# Antibody mutants against 6-pyruvoyl tetrahydrobiopterin synthase

The target is 6-pyruvoyl tetrahydrobiopterin synthase from Dictyostelium discoideum. Its binding site spans helices and loops, mixing charged and hydrophobic side chains.

Target sequence: MSRTVILTRREVFSSSHRLYSDKLSLEENKKIYGKCINSHGHNYVLEVSIKGAVKEDIGMFMNITELKEILKEKVMDKLDHKNLENDVPELKGIVTTTENLSIFIWDQLFPSLKDFLYEVKILETENNFVVYRGE

Starting antibody Fv: VH: QVQLVQSGAEVKKPGASVKVSCKGSGYTFAKYLVHWVRQAPGQRLEWIGEIYPHTGDKKYNQKFKGRVTLTVDISASTAYMELSSLRSEDTAVYYCARIPNVKPNNIWGQGTLVTVSS VL: DVVMTQSPLSLPVTPGEPASISCRSSQSLLKLSFATSLNWYLQKPGQSPQLLIYGISNRASGVPDRFSGSGSGTDFTLKISRVEAEDVGVYYCMQPGSNSPTFGQGTKVEIK

Predicted complex (target, then binder):
Amino acid sequence: MSRTVILTRREVFSSSHRLYSDKLSLEENKKIYGKCINSHGHNYVLEVSIKGAVKEDIGMFMNITELKEILKEKVMDKLDHKNLENDVPELKGIVTTTENLSIFIWDQLFPSLKDFLYEVKILETENNFVVYRGE
Amino acid sequence: QVQLVQSGAEVKKPGASVKVSCKGSGYTFAKYLVHWVRQAPGQRLEWIGEIYPHTGDKKYNQKFKGRVTLTVDISASTAYMELSSLRSEDTAVYYCARIPNVKPNNIWGQGTLVTVSS
Amino acid sequence: DVVMTQSPLSLPVTPGEPASISCRSSQSLLKLSFATSLNWYLQKPGQSPQLLIYGISNRASGVPDRFSGSGSGTDFTLKISRVEAEDVGVYYCMQPGSNSPTFGQGTKVEIK
């Protein structure tokens, strides 16, 4: 019957942030996060993967332009060229680790992508990335 | 096993409000959308709206916008649908459900009969 | 909104014979934002709807292989290769939609 594929869209967004927990003392924050307690930025690479069947009559699983528009509205418009602590109300009170960003992005996308959503992957640097699959 | 268990039948007068509960068990409640659907006697199923418990994001069928409110209590694994300004036409069985697109994640509550009569 | 139209609305059947139910959408389901599929439900008397088919042609767990779904675009079909007495009830198609899910009117299948 129909074959199943994983379709991935890659986007880049730039944000500034710091790692700081309001639940810890300044000394504890410095010990845990080191210099990341100071404001700094990343060019994040986001890969969003959706999983579904190829429709035989048109040869595609999903319209890639629609996936692009969803990522723009739900993620890029909210995060790109933003300070994560000051400009993104939905992240208030959340330490903006790459792990927490991956979960946040999943939650922003799930109402739109629903059970098609397979994976959110974020590269914070070329050497550091996180993968979240909704667990 | 995955279950959705709803509150019991309600009898209401026109103009009142009703709040139906839907408790999920056997799965991580906050990870999945909760849909609400109703069925008036002898009529088709009609989608009311959906809520994503993790974020509180909601969508409503335009027909009900302004009269329906969807909420969740994550700690109780319970979703609620409140319908206000009831009319006799709102007499129906109300269901909560998880509705699939590509995975067989389909569970329906047992239904809650809401009767609106003077 | 995408309107789903079923045909026939009433389908008397003899056990052992095939049955076919048509569902037509007012818009092509290939053009909708998530390439939304089509689900089929059976509602037996006094029960909640139960999923038969999801994603146009995939049988839900525990559904006998006498049930099959097919179609694309605007035209979809549920087939029962050999109707059994337990298959009576109302069948609904449903597009689980990127914006507002909608159901067909229902097809009542009953024994002649």
């Amino acid at each position: 019957m129909s074959r199943t594929v994983i379709l991935t869209r890659r986007e880049v967004f730039s944000s500034s942030h710091r790692l700081y927990s309001d639940k810890l003392s300044l000394e504890e924050n410095k010990k845990i996060y080191g210099k990341c307690i100071n404001s700094h930025g990343h060019n994040y690479v986001l890969e969003v993967s959706i999983k579904g069947a190829v429709k035989e009559d048109i040869g595609m699983f999903m319209n890639i332009t629609e996936l692009k528009e969803i990522l723009k509205e739900k993620v890029m418009d909210k995060l790109d060229h933003k300070n994560l602590e000051n400009d993104v109300p939905e992240l208030k009170g959340i330490v903006t680790t790459t792990e927490n960003l991956s979960i946040f992005i999943w939650d922003q996308l799930f109402p739109s992508l629903k059970d098609f959503l397979y994976e959110v992957k974020i590269l914070e640097t070329e050497n550091n990335f996180v993968v979240y699959r909704g667990e | 096993q995955v279950q959705l268990v709803q509150s019991g039948a309600e009898v209401k007068k026109p103009g009142a409000s009703v709040k139906v509960s839907c408790k999920g068990s056997g799965y991580t409640f906050a990870k999945y959308l909760v849909h609400w659907v109703r069925q008036a006697p002898g009529q088709r199923l009609e989608w009311i709206g959906e809520i994503y418990p993790h974020t509180g994001d909601k969508k409503y069928n335009q027909k009900f916008k302004g009269r329906v409110t969807l909420t969740v209590d994550i700690s109780a694994s319970t979703a609620y649908m409140e319908l206000s300004s009831l009319r006799s036409e709102d007499t129906a069985v109300y269901y909560c459900a998880r509705i699939p697109n590509v995975k067989p994640n389909n569970i329906w509550g047992q239904g809650t009969l809401v009767t609106v009569s003077s | 909104d995408v309107v789903m139209t079923q045909s026939p609305l009433s389908l008397p059947v003899t056990p052992g014979e095939p049955a076919s139910i048509s569902c037509r959408s007012s818009q092509s389901l290939l053009k909708l934002s998530f390439a939304t599929s089509l689900n089929w439900y059976l509602q037996k008397p006094g029960q909640s709807p139960q999923l038969l088919i999801y994603g146009i042609s995939n049988r839900a767990s525990g559904v006998p292989d006498r049930f099959s779904g097919s179609g694309s675009g605007t035209d979809f079909t549920l087939k029962i290769s050999r109707v059994e007495a337990e298959d009576v009830g109302v069948y609904y198609c449903m597009q689980p939609g990127s914006n507002s899910p909608t159901f067909g009117q229902g097809t009542k299948v009953e024994i002649k």

All structures and binding effects here are computed predictions, so experiments could tell a different story. HC and LC mark the antibody's heavy and light chain residues, numbered sequentially along each chain; unprefixed residues belong to the target. Each mutant is compared with the parent, the best design so far.

## The Asp107 helix and neighboring loops

What do HC Y52N and HC K103N do to the starting design?

Result: Computed binding goes down sharply. In the parent, HC Tyr52 hydrogen-bonds to Asp107 and rests against Phe110 and Pro111, while HC Lys103 contacts Asp115. The mutant cannot be placed reliably, so its contacts are unknown.

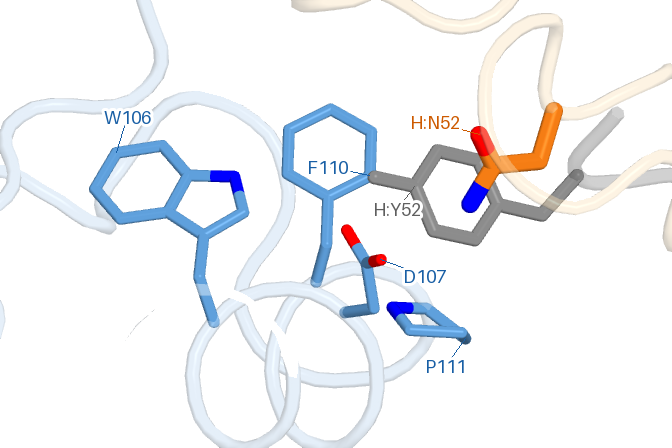
HC Y52N near Asp107, Phe110 and Pro111, with the old side chain gray, the new one orange and target residues blue. Dashes in these pictures mark polar contacts in a single prediction; the text counts only contacts that most of the models share.

How does HC V102T fare with LC L30A?

Result: The mutant ranks slightly higher and becomes the parent. HC Thr102 keeps valine's branched shape and Phe116 contact while adding hydrogen bonds to Asp115, a plausible benefit of its hydroxyl. The smaller LC Ala30 gives up Ile58 but still touches Lys55 and Asp57.

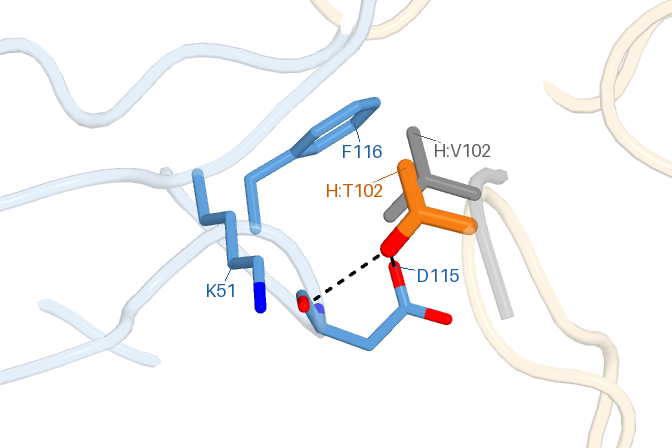
HC V102T beside Asp115 and Phe116.

What follows from LC A30R and LC F34V?

Result: This pair is predicted to bind worse. LC Arg30 gains a salt bridge to Asp57, but LC Val34 loses phenylalanine's Leu113 contact and backbone hydrogen bond to Lys55. Shrinking the hydrophobic side chain may cost more than the charge pair returns.

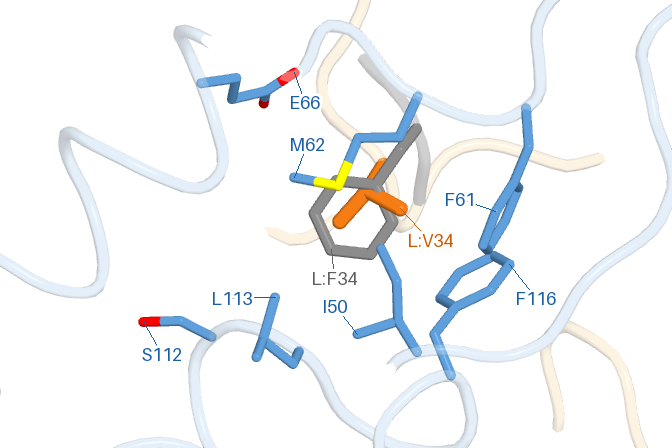
LC F34V among Phe61, Met62, Leu113 and Phe116.

Where do HC K31L and HC T55N leave the design?

Result: It comes out behind in the prediction. HC Lys31 hydrogen-bonds to the backbone of Gly134 and Glu135, which leucine's side chain cannot do. HC Asn55 trades packing against Asp107 for a hydrogen bond to its backbone. Either change could be responsible.

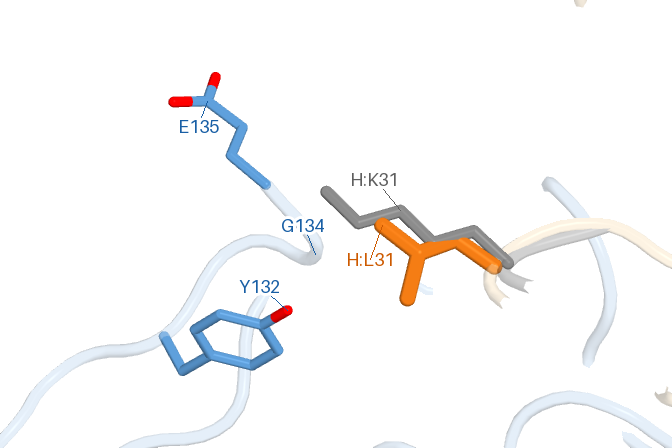
HC K31L near Gly134 and Glu135.

## Around Pro111 and Lys114

What is the effect of HC D57E with LC P101Y?

Result: The pair is expected to enhance affinity and is carried forward. The longer HC Glu57 reaches Lys74 for a salt bridge while staying against Pro111. LC Tyr101 hydrogen-bonds to Lys114, where proline has no lasting contact. Hydrogen bonds also appear from HC Lys59 to Pro111 and LC Ser98 to Lys114.

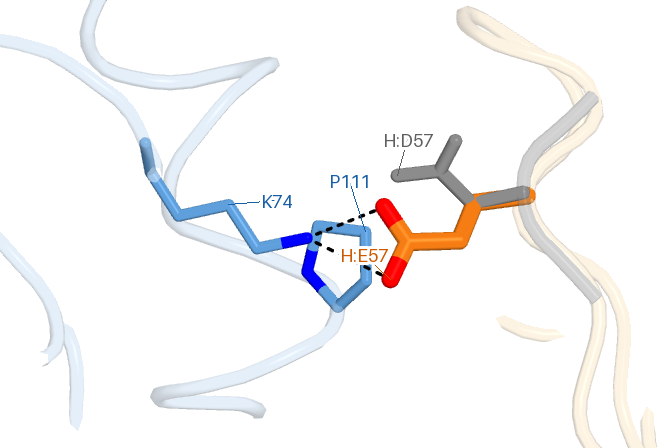
HC D57E with Lys74 and Pro111.

How do HC H54N and LC A35L compare with this parent?

Result: Computed binding is about level, and the parent stays. HC Asn54 adds a hydrogen bond to Asp107, and LC Leu35 meets Leu113, Lys114 and Phe116, whereas alanine only grazes Phe116. Hydrogen bonds lost elsewhere, to Gly134, Lys55 and Lys114, may offset these gains.

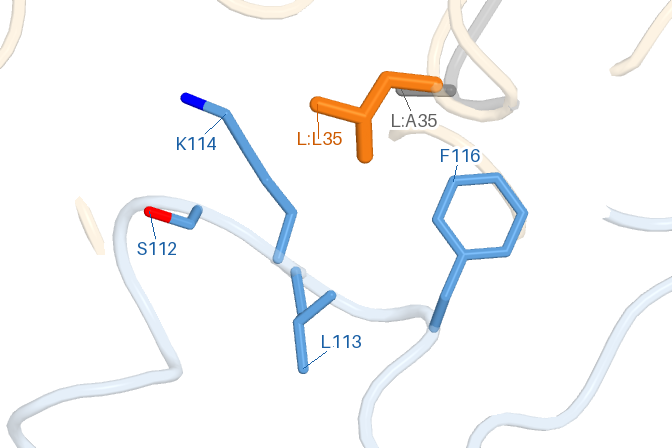
LC A35L beside Leu113, Lys114 and Phe116.

What happens with HC L33N and HC H54K?

Result: The mutant ranks lower. HC Lys54 forms a salt bridge with Asp107, but HC Asn33 scarcely reaches Phe110 and Lys114, against which leucine sits. A short polar amide probably suits this nonpolar contact poorly.

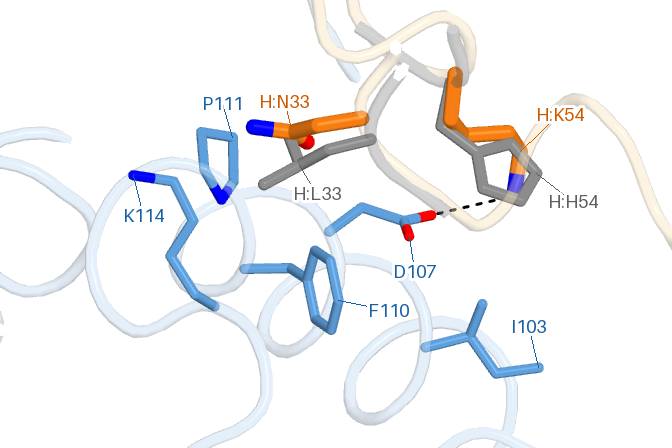
HC L33N and HC H54K near Asp107, Phe110 and Lys114.

How does HC Y52N behave alongside LC L29N?

Result: It is predicted to bind far worse, with no dependable placement on the target. LC Leu29 only brushes Lys55 in the parent, whereas HC Tyr52 spans Asp107, Phe110 and Pro111. Both mutants containing HC Y52N fare alike, which implicates the lost ring, although neither isolates it.

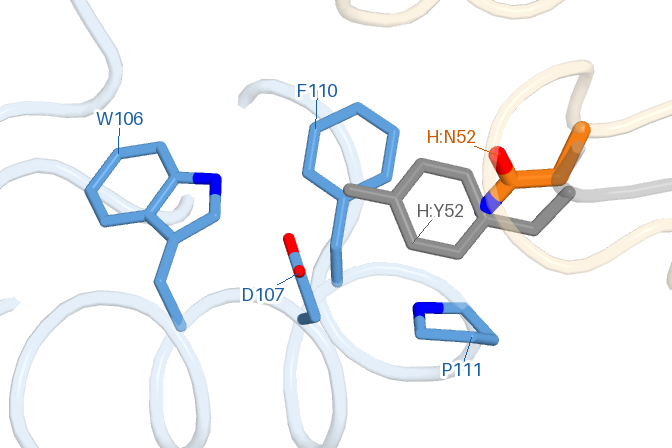
HC Y52N with Trp106, Asp107, Phe110 and Pro111.

What about HC L33V together with HC K103I?

Result: Computed binding drops steeply. HC Val33 still touches Phe110 and Lys114, and HC Ile103 keeps the backbone hydrogen bond to Asp115, so local contacts do not explain the drop. Farther away, LC Ser33 and LC Phe34 lose their hydrogen bonds to Lys55.

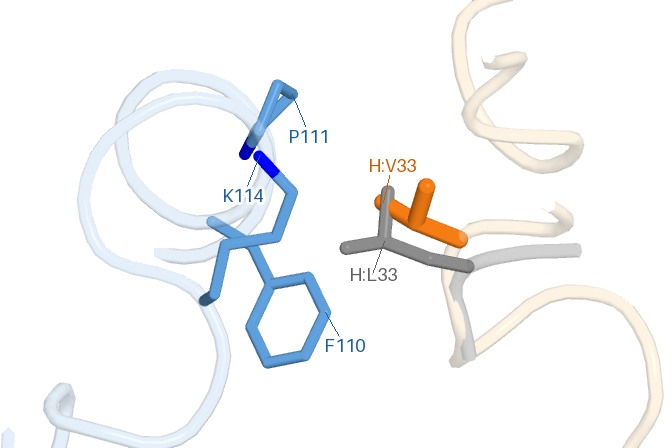
HC L33V beside Phe110, Pro111 and Lys114.

## The light chain around Glu66 and Met62

How do HC K31N and LC S98E affect the ranking?

Result: The mutant comes out slightly ahead in the prediction and becomes the parent. The contacts offer no clear reason. HC Asn31 loses lysine's hydrogen bond to Gly134, and LC Glu98 keeps a backbone hydrogen bond to Lys114 while bringing negative charge close to Glu66.

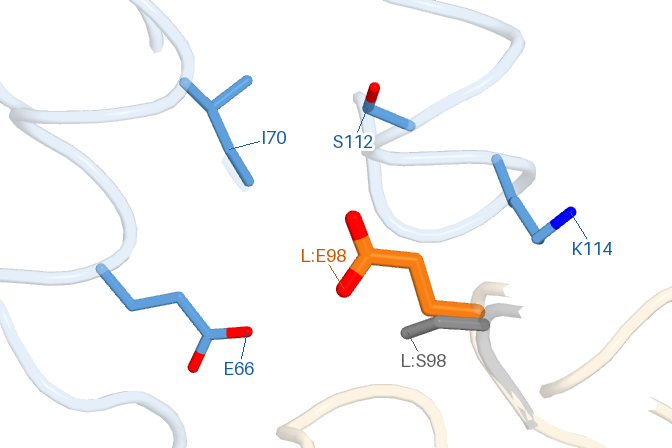
LC S98E near Glu66 and Lys114.

What comes of HC N101Y with LC E98R?

Result: These mutations are expected to reduce affinity. LC Arg98 pairs with Glu66 and touches Ile70 and Ser112, but gives up the backbone hydrogen bond to Lys114. HC Tyr101 keeps asparagine's contacts, while HC Lys103 loses its hydrogen bond to Asp115. The backbone losses may outweigh the salt bridge.

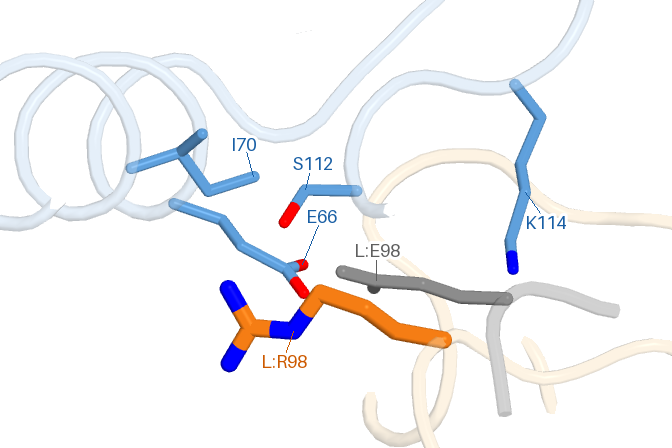
LC E98R among Glu66, Ile70, Ser112 and Lys114.

Where does a mutant with HC E57Y and LC F34I rank?

Result: It ranks lower. HC Tyr57 stays against Pro111 but cannot form the Lys74 salt bridge. LC Ile34 retains the hydrophobic partners, yet its backbone bonds to Glu66 instead of Lys55. Valine shows the same switch, suggesting that branched side chains seat this loop differently.

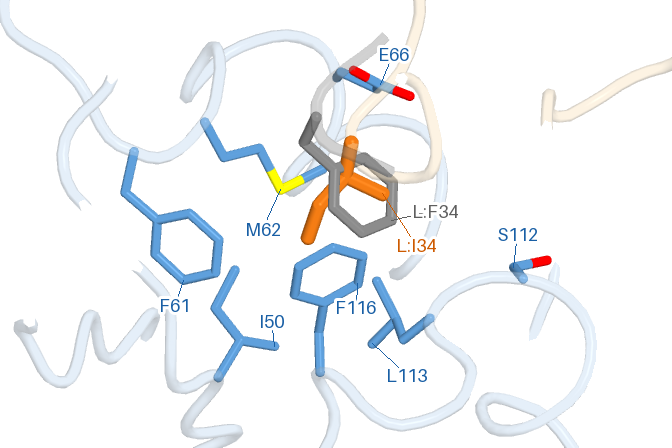
LC F34I among Met62, Glu66, Leu113 and Phe116.

What if HC E57D is combined with LC A30L?

Result: Predicted binding hardly moves, and the parent is retained. The shorter HC Asp57 loses the Lys74 salt bridge, while LC Leu30 adds contact with Lys55. The effects may cancel, or both may be small.

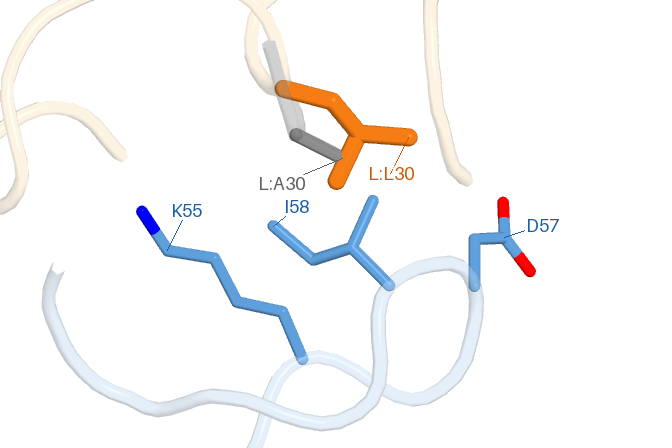
LC A30L near Lys55, Asp57 and Ile58.

And HC E57D with LC E98S?

Result: The mutant ranks about the same and is not kept. The Lys74 salt bridge disappears, but so does the like-charge pairing with Glu66, and LC Ser98 preserves the backbone bond to Lys114. That salt bridge appears dispensable in this setting.

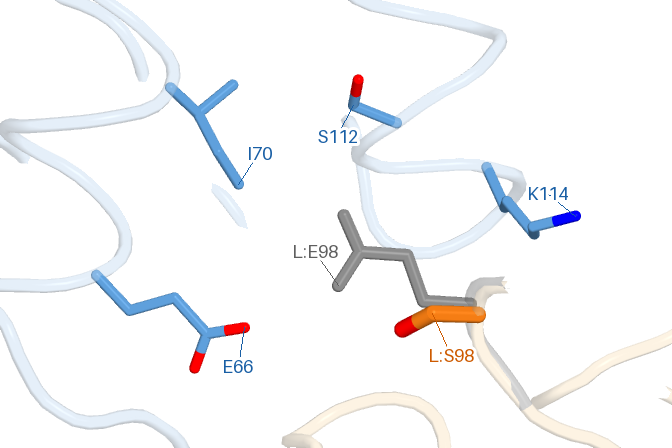
LC E98S beside Glu66 and Lys114.

How do HC E57W and LC F34N fare?

Result: The design falls far behind in the prediction. HC Trp57 keeps Pro111 but loses Lys74. LC Asn34 leaves Leu113 and Phe116, lying against Ile58, Met60, Phe61 and Met62. Since other mutants tolerate losing the salt bridge, the missing phenylalanine is a likely cause, though tryptophan's bulk could contribute.

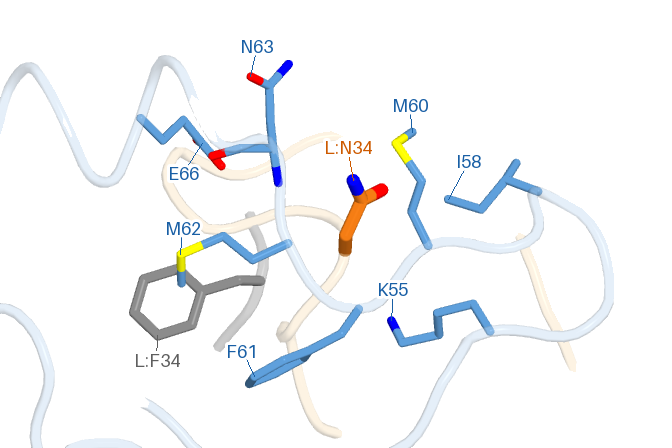
LC F34N near Ile58, Met60, Phe61 and Met62.

## Asp115 and the edges of the site

What do HC P100T and HC N101Q change?

Result: Computed binding is essentially unchanged, so the parent stays. HC Thr100 has less contact with Asp115 than proline does, while HC Gln101 keeps its backbone bond to Asp115 and its Phe116 contact. New hydrogen bonds from HC Thr102 may balance those lost by HC Lys103 and LC Tyr101.

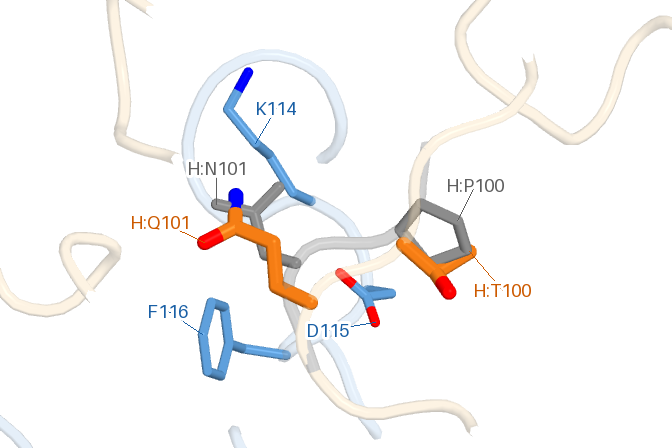
HC P100T and HC N101Q beside Lys114, Asp115 and Phe116.

How does the design respond to HC E50D and LC A30F?

Result: It is predicted to bind worse. HC Asp50 keeps glutamate's charge but loses the Lys114 salt bridge, probably because it is one carbon shorter. The bulky LC Phe30 also shifts contact from Asp57 to Lys55 and Ile58, so the cause may be shared.

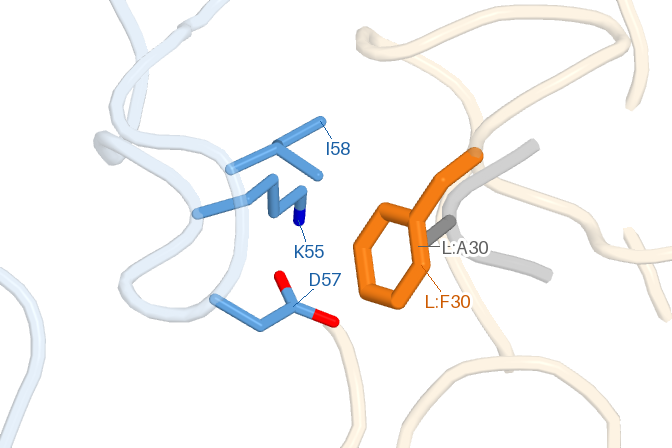
LC A30F with Lys55, Asp57 and Ile58.

What is the outcome of HC N31I with LC G97E?

Result: The pair is expected to reduce affinity greatly. HC Ile31 settles against Glu135, which asparagine only skims. LC Gly97 lies at the edge of Lys114, but its glutamate replacement finds no stable partner. Added bulk and charge may disturb the loop, though the contacts leave this uncertain.

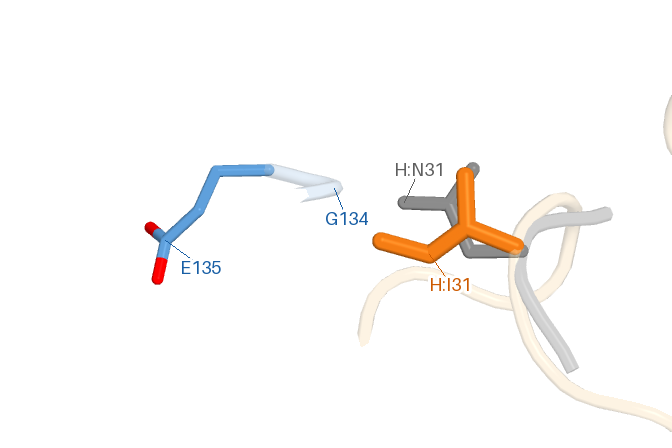
HC N31I near Gly134 and Glu135.

## The whole interface

The best design carries HC K31N, HC D57E, HC V102T, LC L30A, LC S98E and LC P101Y. It ranks far higher than the start, and its interface is predicted with confidence.

Final sequence: VH: QVQLVQSGAEVKKPGASVKVSCKGSGYTFANYLVHWVRQAPGQRLEWIGEIYPHTGEKKYNQKFKGRVTLTVDISASTAYMELSSLRSEDTAVYYCARIPNTKPNNIWGQGTLVTVSS VL: DVVMTQSPLSLPVTPGEPASISCRSSQSLAKLSFATSLNWYLQKPGQSPQLLIYGISNRASGVPDRFSGSGSGTDFTLKISRVEAEDVGVYYCMQPGENSYTFGQGTKVEIK

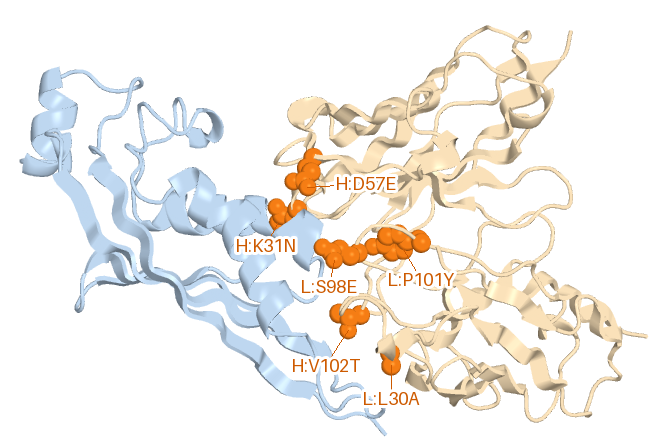
The final complex, with the target pale blue, the binder pale orange and side chains that differ from the start as orange spheres.

Because the mutations come in pairs, preferences at single positions are inferences. The predictions favor two aromatic anchors: HC Tyr52 across Asp107, Phe110 and Pro111, and LC Phe34 against Met62, Leu113 and Phe116. Around Lys114, they favor hydrophobic HC Leu33, the long acid HC Glu50 and a hydrogen-bonding tyrosine at LC 101. Asp115 is held by the backbone of HC 101 to 103, with a small polar threonine suiting HC 102. Either acid serves at HC 57, and alanine or leucine at LC 30.

The predictions disfavor mutants that replace either aromatic anchor, shorten HC 33 or HC 50, or place a hydrophobic residue at HC 31, glutamate at LC 97 or arginine at LC 98. They favor preserving existing packing and backbone hydrogen bonds over trading them for a new salt bridge.